# Mutating a minibinder against a bacterial DNA polymerase

The target, a DNA-directed DNA polymerase from Eubacteriales, or possibly one domain of it: MFKWIKKSFALNDVIIDNSQIMYFIEQEGYRDKSSEKTLSDLENEINKISSFVGKGNNVTNDVIDKLSQKKVENDIFKLIDYIGEQNASNAMKILNDMIQEGESVLGIFSMIARQFKIIMQVRQLQLDGYSTKLIADKLKMHQFVVGKALKQTKNFSDDIIVEILNYILESDYKIKTGLIRDTLAVEMLVSRYCKREAI

The starting design, a minibinder of 85 residues: SDERRRRRRRLEIRALSLVWSSPSPEEVIAILRELSGPDGFSPEAVEAIEAAFREARRADEESGDIIAYIRLFRLVQRLLDEALS

Modelled complex:
Amino acid sequence: MFKWIKKSFALNDVIIDNSQIMYFIEQEGYRDKSSEKTLSDLENEINKISSFVGKGNNVTNDVIDKLSQKKVENDIFKLIDYIGEQNASNAMKILNDMIQEGESVLGIFSMIARQFKIIMQVRQLQLDGYSTKLIADKLKMHQFVVGKALKQTKNFSDDIIVEILNYILESDYKIKTGLIRDTLAVEMLVSRYCKREAI
Amino acid sequence: SDERRRRRRRLEIRALSLVWSSPSPEEVIAILRELSGPDGFSPEAVEAIEAAFREARRADEESGDIIAYIRLFRLVQRLLDEALS
């Protein structure tokens, strides 16, 4: 893995030392057992970092942190919290920051959908009588992630989750066929579901 | 009655939740048959659900692509709407 990552950065003509490669490995979820990271996923992260710094330039730990998958996952989590709290201003701010940092809108939609999948799974297992610890073991997730998802269930009725998932599916189709601009589609998701009526 | 509506709604949401968690379509199909009644659920719908389950699990395992699961989710939702209409 280390040699492969070093070669991949070199093929992008960027400068990175061994300590920065080890930092990159740590930040990309080396200890994340609930996520399957492929070589293709790592190559995409390396290309994103390399494009950001530009040819002939050094990769820094600050850039690694800014563009890391761990940060992206945290931003998605915060985005969904702000949508659940109906805080349109902070939701839109995080969304725009993610786009400016190079996240694709289709990627953002996919990550939002995965978080709602987790919310539905943890809600069902909680109703089946499982403790937070047992839910985490069953889903192969950190207990902290499960605990956060269980708090998020309070802000989203099942009806709203269904509507959001259908909106994502429709938007995926429209973006891929050119019927809507990708940024508009995700901005409309945020604005529509931050302004829903309370249950 | 409101109580009957709430029970049917819970079954609907359970069927949709099982899209994510169930290793196979059997419990989803069982819920759809219960809600559809004796004349409401065709062999073609069963085949469609089974095929969509296989595709969704294959797509997720191969690439982590969740869109096939959302497509299955909408298929189940559509069949539930028909059953409850």

The site is a helical surface of the target. Its nonpolar residues, including Met120, Val162, Leu165 and Leu169, lie among basic Arg114 and Lys117 and acidic Asp158, Asp159 and Asp172. The binder meets it mainly with helices 1 and 4, plus helix 3 and the loop after it.

Every structure and binding effect described here is a computational prediction, not a measurement. Each variant mutates the incumbent, the best binder so far, and is judged against it.

## Arg14Tyr and Arg74Gln

With Arg14Tyr and Arg74Gln in place, the binder is predicted to hold the target more loosely. Tyr14 in helix 1 packs against target Gln124, which the arginine only grazed. In helix 4, position 74 trades packing on target Leu169 for a hydrogen bond to target Asn166. Binder Gln77 loses its own bond to that asparagine, and binder Trp20 leaves target Gln121. The new contacts apparently fail to repay these losses, and the starting design stays.

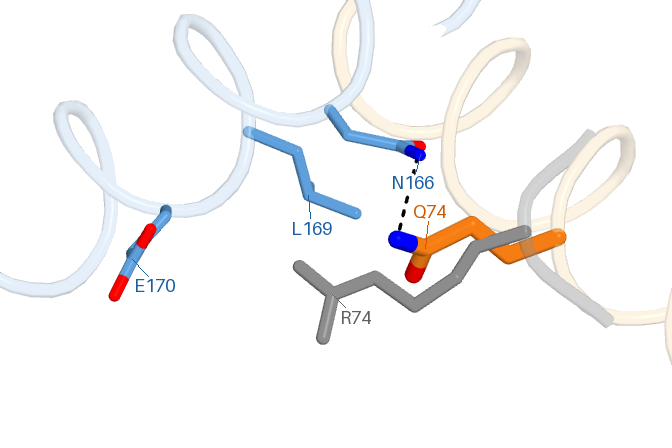
Arg74Gln beside target Asn166, Leu169 and Glu170, with the old side chain gray, the new one orange and target residues blue. Throughout, dashed lines are the polar contacts of just the one model drawn; only those that persist from model to model count as bonds in the text.

## Arg9Asn

The predicted call on Arg9Asn is reduced binding. Arg9 in helix 1 forms a salt bridge with target Asp159. Asparagine still packs and hydrogen-bonds there, and binder Leu16 gains contact with target Met120, but a neutral amide is probably a poor substitute for a positive charge beside a carboxylate. Arg9 is kept.

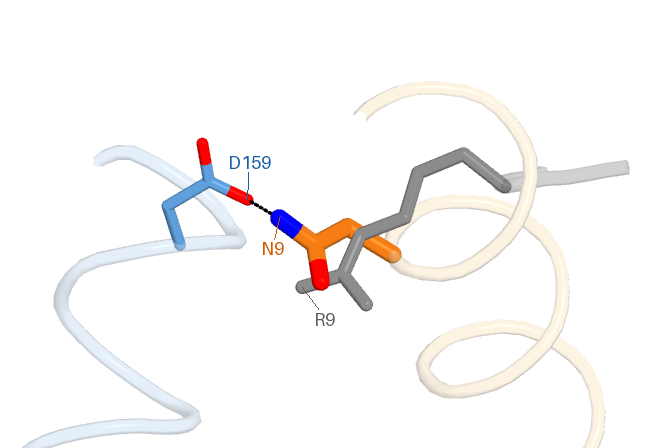
Arg9Asn near target Asp159, with the old binder laid onto the new pose.

## Leu16Phe, Trp20Tyr and Arg74Ile

In the variant with Leu16Phe, Trp20Tyr and Arg74Ile, modelled recognition of the target is far poorer. In the incumbent, Leu16 brushes target Met120 and Val162, Trp20 lies against target Lys117, Met120 and Gln121, and Arg74 rests on target Leu169. The variant has no reliable pose, so contacts cannot explain the drop. It is discarded.

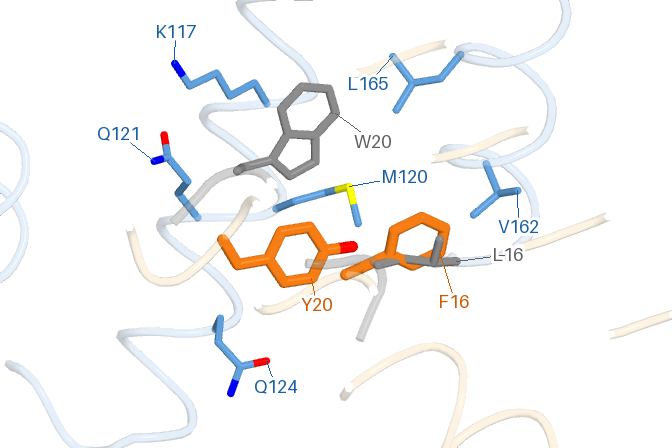
Trp20Tyr and Leu16Phe laid onto the earlier design's pose, near target Lys117, Met120, Gln121 and Val162.

## Trp20His, Ile67Arg and Arg71Leu

Predicted affinity after Trp20His, Ile67Arg and Arg71Leu is greatly reduced. Besides shrinking the ring at position 20, this variant moves a charge within helix 4, where Ile67 packs against target Asp172 and Arg71 just reaches target Leu169. Arginine beside an aspartate looks reasonable, but no trustworthy complex emerges to show what happens. The incumbent stands.

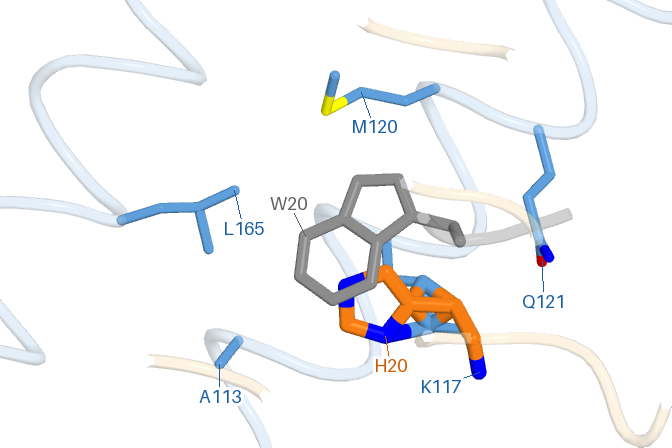
Trp20His near target Lys117, Met120 and Gln121.

## Arg9Tyr and Arg74Trp

Once Arg9Tyr and Arg74Trp are introduced, the binder is expected to bind far more loosely. Aromatic rings replace the arginines that meet target Asp159 and Leu169. Tyrosine cannot supply the salt bridge, which may contribute, but the pose is too uncertain to apportion blame. Neither mutation is kept.

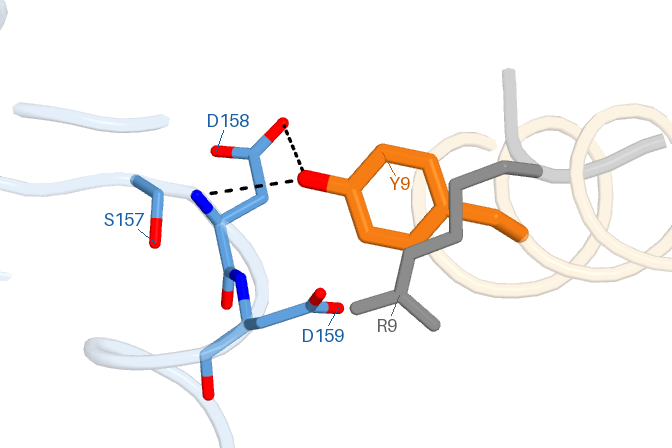
Arg9Tyr near target Ser157, Asp158 and Asp159.

## Ile13Tyr, Ile67Asn and Arg74Tyr

For Ile13Tyr, Ile67Asn and Arg74Tyr, the prediction is sharply reduced binding. The original side chains pack against target Asp158, Asp172 and Leu169, respectively, so the mutations alter both main binding helices at once. Without a dependable pose the cause remains open, and the incumbent continues.

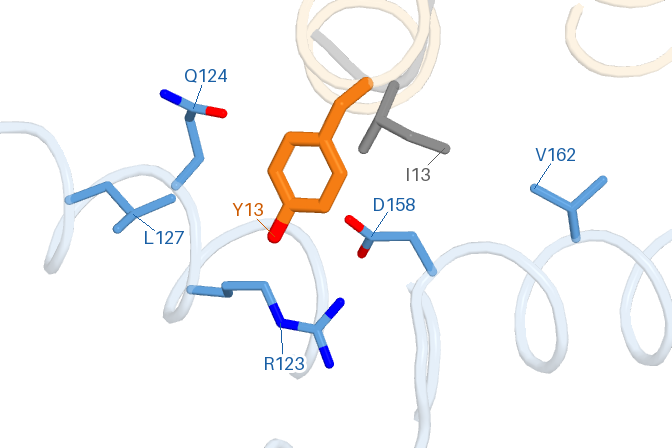
Ile13Tyr laid onto the earlier design's pose, near target Gln124, Asp158 and Val162.

## Gly64Tyr

In the Gly64Tyr variant, predicted recognition is essentially intact. Gly64, in the loop before helix 4, hydrogen-bonds to target Arg114 through its backbone. Tyrosine instead packs against target Arg114 and Glu36. The exchange seems roughly even, so the loop has room for a ring, but glycine stays.

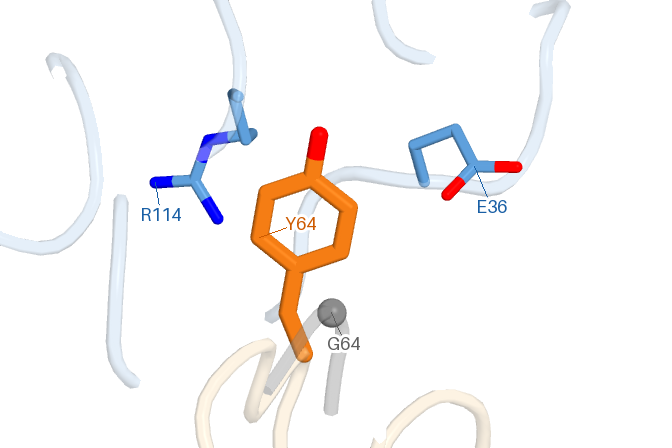
Gly64Tyr beside target Glu36 and Arg114.

## Arg9Phe and Arg74Lys

Computed affinity after Arg9Phe and Arg74Lys is much reduced. Lysine preserves the charge and much of the reach of the arginine lying on target Leu169, whereas phenylalanine offers target Asp159 no charge at all. Suspicion falls on position 9, but with two mutations and no credible pose, that is only an inference. Both arginines remain.

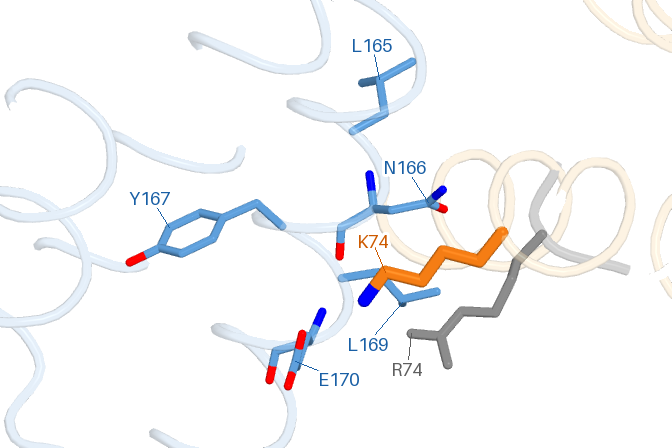
Arg74Lys laid onto the earlier design's pose, near target Asn166, Leu169 and Glu170.

## Leu18Arg and Ile66Met

Carrying Leu18Arg and Ile66Met, the binder is predicted to bind more tightly. Position 18 in helix 1 makes no steady target contact with either side chain. In helix 4, Ile66 packs against target Ala113, Arg114 and Lys117. Methionine keeps the first two and reaches target Ser110, with both packing and a backbone hydrogen bond. Binder Ile70 gains target Ile168, while binder Arg74 and Gln77 lose their contacts with target Leu169 and Asn166.

Flexible, unbranched methionine may let helix 4 settle better, although its effect is not separated from that of Arg18. This variant becomes the incumbent.

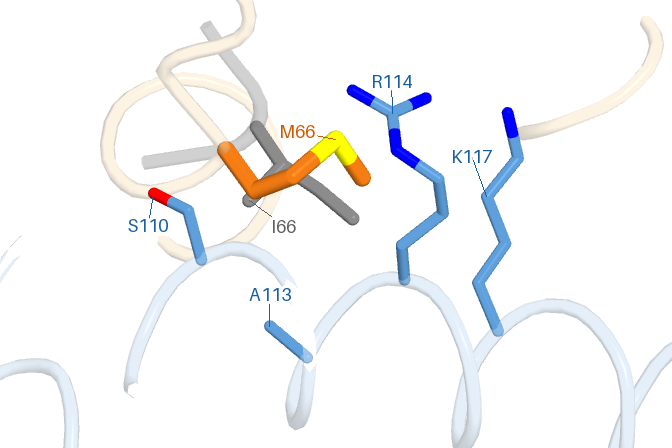
Ile66Met among target Ser110, Ala113, Arg114 and Lys117.

## Ile13Val and Asp60Glu

Ile13Val with Asp60Glu is predicted to do little to binding. The smaller Val13 still packs against target Asp158, and the longer Glu60 in helix 3 keeps the salt bridge to target Arg114. Binder Asp65 gains a hydrogen bond to target Ser110, and binder Arg74 returns to target Leu169. These conservative swaps bring no clear benefit and are not retained.

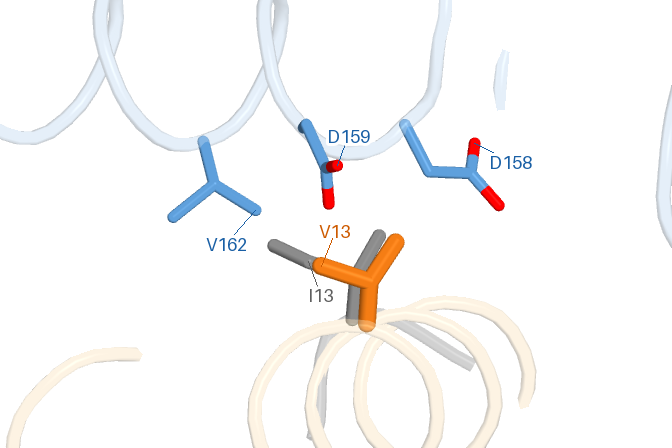
Ile13Val near target Asp158, Asp159 and Val162, with the old binder laid onto the new pose.

## Asp60Glu

With Asp60Glu alone, modelled recognition is about as before. Here glutamate makes only glancing contact with target Arg114, while binder Arg74 again regains target Leu169. The outcome is similar with or without the salt bridge, suggesting that this pairing is not decisive. Asp60 stays.

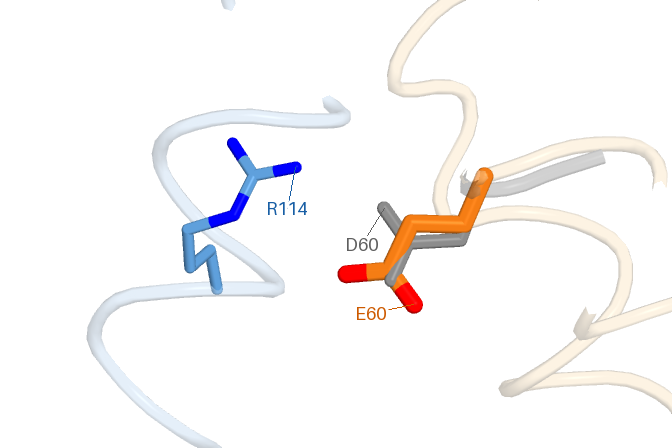
Asp60Glu beside target Arg114.

## Ser21Met, Glu44Arg and Gln77Glu

Predicted affinity after Ser21Met, Glu44Arg and Gln77Glu is improved. Ser21 in helix 1 hydrogen-bonds to target Gln121, whereas methionine packs across target Gln121, Gln124 and Leu125. Position 44 in helix 3 has no steady target contact before or after. Glu77 in helix 4 grazes target Val162, as glutamine did, and now Asn166 too.

Covering a leucine and the hydrocarbon stems of two glutamines is a plausible source of the gain, but the charge changes could also matter. All three mutations enter the incumbent.

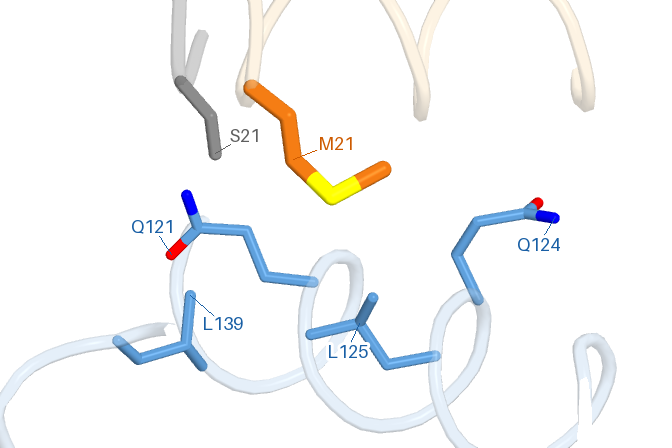
Ser21Met beside target Gln121, Gln124 and Leu125.

## Trp20Ala

Once Trp20Ala is made, the binder is predicted to bind far more tightly. Tryptophan's packing on target Lys117 and Met120 gives way to a backbone hydrogen bond from Ala20 to target Gln121. Along helix 1, Ile13 gains target Asp159, Leu16 packs against target Val162, and Ser17 leaves target Gln124 to hydrogen-bond with target Asp158. Binder Arg14 loses a salt bridge to target Asp128, and binder Phe73 loses target Val162.

The bulky ring may have been keeping helix 1 from seating well. The earlier tyrosine and histidine were also rings, though other mutations cloud those results. A side chain can touch the target extensively and still be a liability. Ala20 is carried forward.

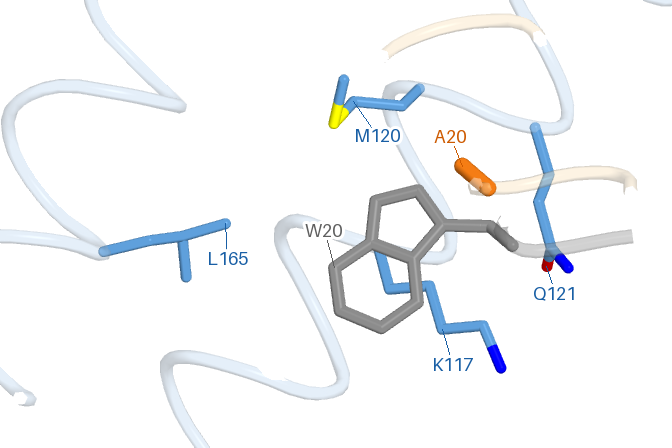
Trp20Ala near target Lys117, Met120 and Gln121.

## Ile13Val and Leu16Phe

The computed verdict on Ile13Val with Leu16Phe is greatly reduced binding. Ile13 now spans target Asp158, Asp159 and Val162, but valine reaches only Asp158. Phe16 packs against target Met120 in place of Val162. Binder Arg9 picks up target Val162, and binder Ser17 swaps its bond to target Asp158 for packing on Gln124. In helix 4, Ile70 loses target Ala113 and Arg71 loses a salt bridge to target Asp172. Such scattered changes suggest a disturbed fit, and the incumbent stays.

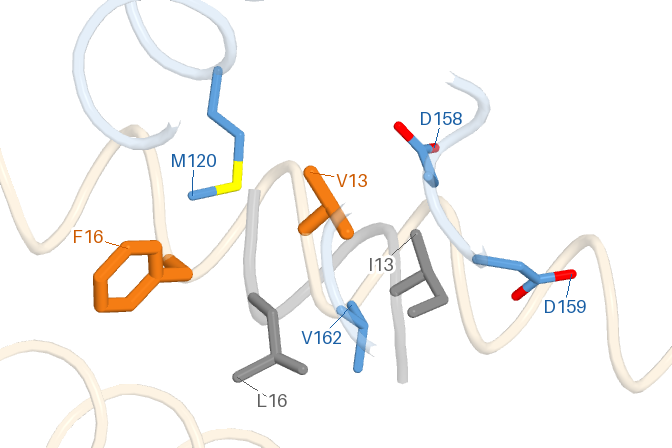
Ile13Val and Leu16Phe near target Met120, Asp158, Asp159 and Val162.

## Arg9Asn on the Ala20 incumbent

In this Arg9Asn variant, predicted recognition is far poorer. The salt bridge to target Asp159 disappears, and this time asparagine finds no steady contact. Binder Ser17 and Phe73 lose target Asp158 and Met120, respectively. Binder Met66 gains target Lys117, and binder Arg71 moves away from the like charge of target Lys176, evidently without compensating. Arg9 appears to anchor helix 1 and is retained.

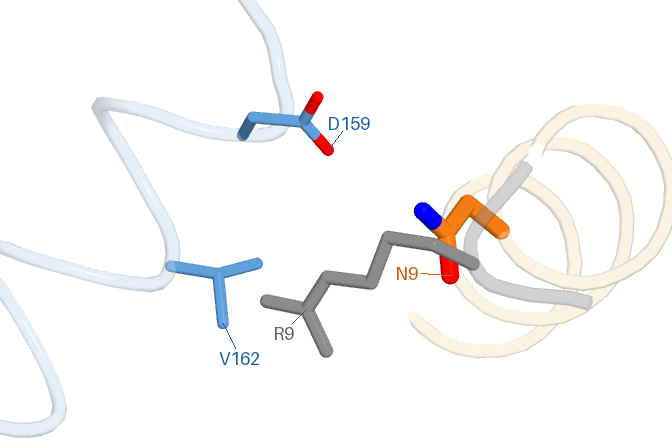
Arg9Asn near target Asp159 and Val162.

## Arg9Asn and Leu32Ile

Modelled affinity after Arg9Asn and Leu32Ile is greatly reduced. Asn9 again loses hold of target Asp159, and position 32 in helix 2 makes no steady target contact in either form. Binder Arg71 parts from target Asp172 and Lys176, and binder Arg74 from target Leu169. Arg9Asn alone suffices for a large drop, and Ile32 offers no evident rescue. The variant is set aside.

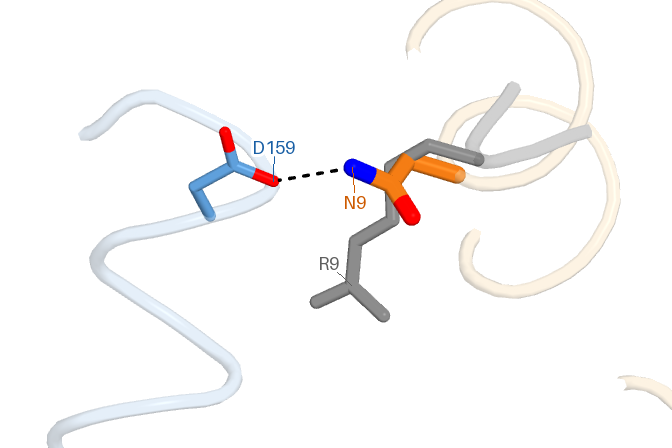
Arg9Asn beside target Asp159, with the old binder laid onto the new pose.

## Leu16Phe

With only Leu16Phe, the binder is expected to bind more loosely. Phenylalanine keeps leucine's contact with target Val162 and adds Met120. However, binder Ser17 loses its bond to target Asp158, and binder Arg71 leaves both its partner, target Asp172, and nearby Lys176. The ring probably crowds the interface, so Leu16 stays. The drop is smaller than when Ile13Val accompanied it, suggesting that valine, tolerated earlier, is costly in this setting.

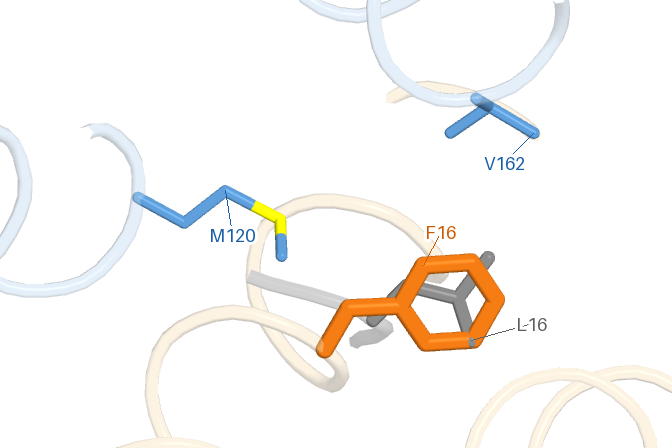
Leu16Phe beside target Met120 and Val162.

## What the target wants from a binder

The best design overall carries Leu18Arg, Trp20Ala, Ser21Met, Glu44Arg, Ile66Met and Gln77Glu. It has a confidently modelled interface and is predicted to bind far better than the start.

Its sequence: SDERRRRRRRLEIRALSRVAMSPSPEEVIAILRELSGPDGFSPRAVEAIEAAFREARRADEESGDMIAYIRLFRLVERLLDEALS

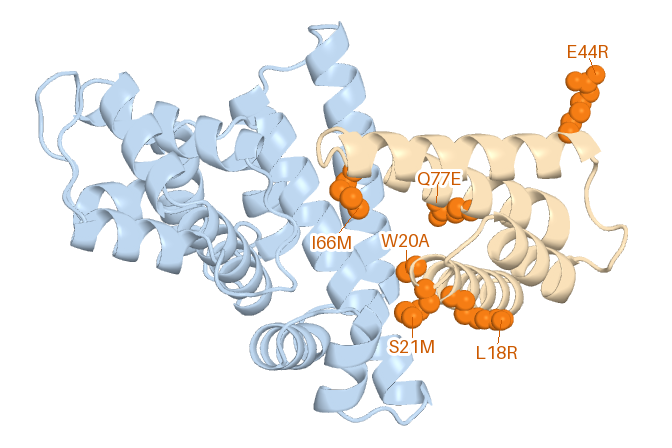
The whole final complex, with the target pale blue, the binder pale orange and side chains that differ from the start as orange spheres.

On helix 1, the predictions most clearly favor arginine at 9, facing target Asp159, and small alanine at 20, beside target Gln121. Between them, they favor aliphatic Ile13 and Leu16 against target Val162, in a fit that lets Ser17 bond to target Asp158. Methionine at 21 appears to suit target Gln121, Gln124 and Leu125, though it was never tested alone.

On helix 4, the favored design places Met66, also never isolated, by target Ser110, Ala113 and Arg114. Binder Ile70 and Phe73, never mutated, cover the nonpolar patch around target Leu165. Around them, binder Arg71 pairs with target Asp172, binder Arg74 lies on target Leu169, and binder Glu77 hydrogen-bonds to target Asn166. Binder positions 60 and 64, near target Arg114, seem more forgiving.

The predictions argue against removing the charge at 9 or placing bulky rings at 16 or 20. Every variant that replaced Arg74 also fared worse, though always alongside other mutations. Overall, they favor side chains that let both helices seat together over larger ones that add a local contact.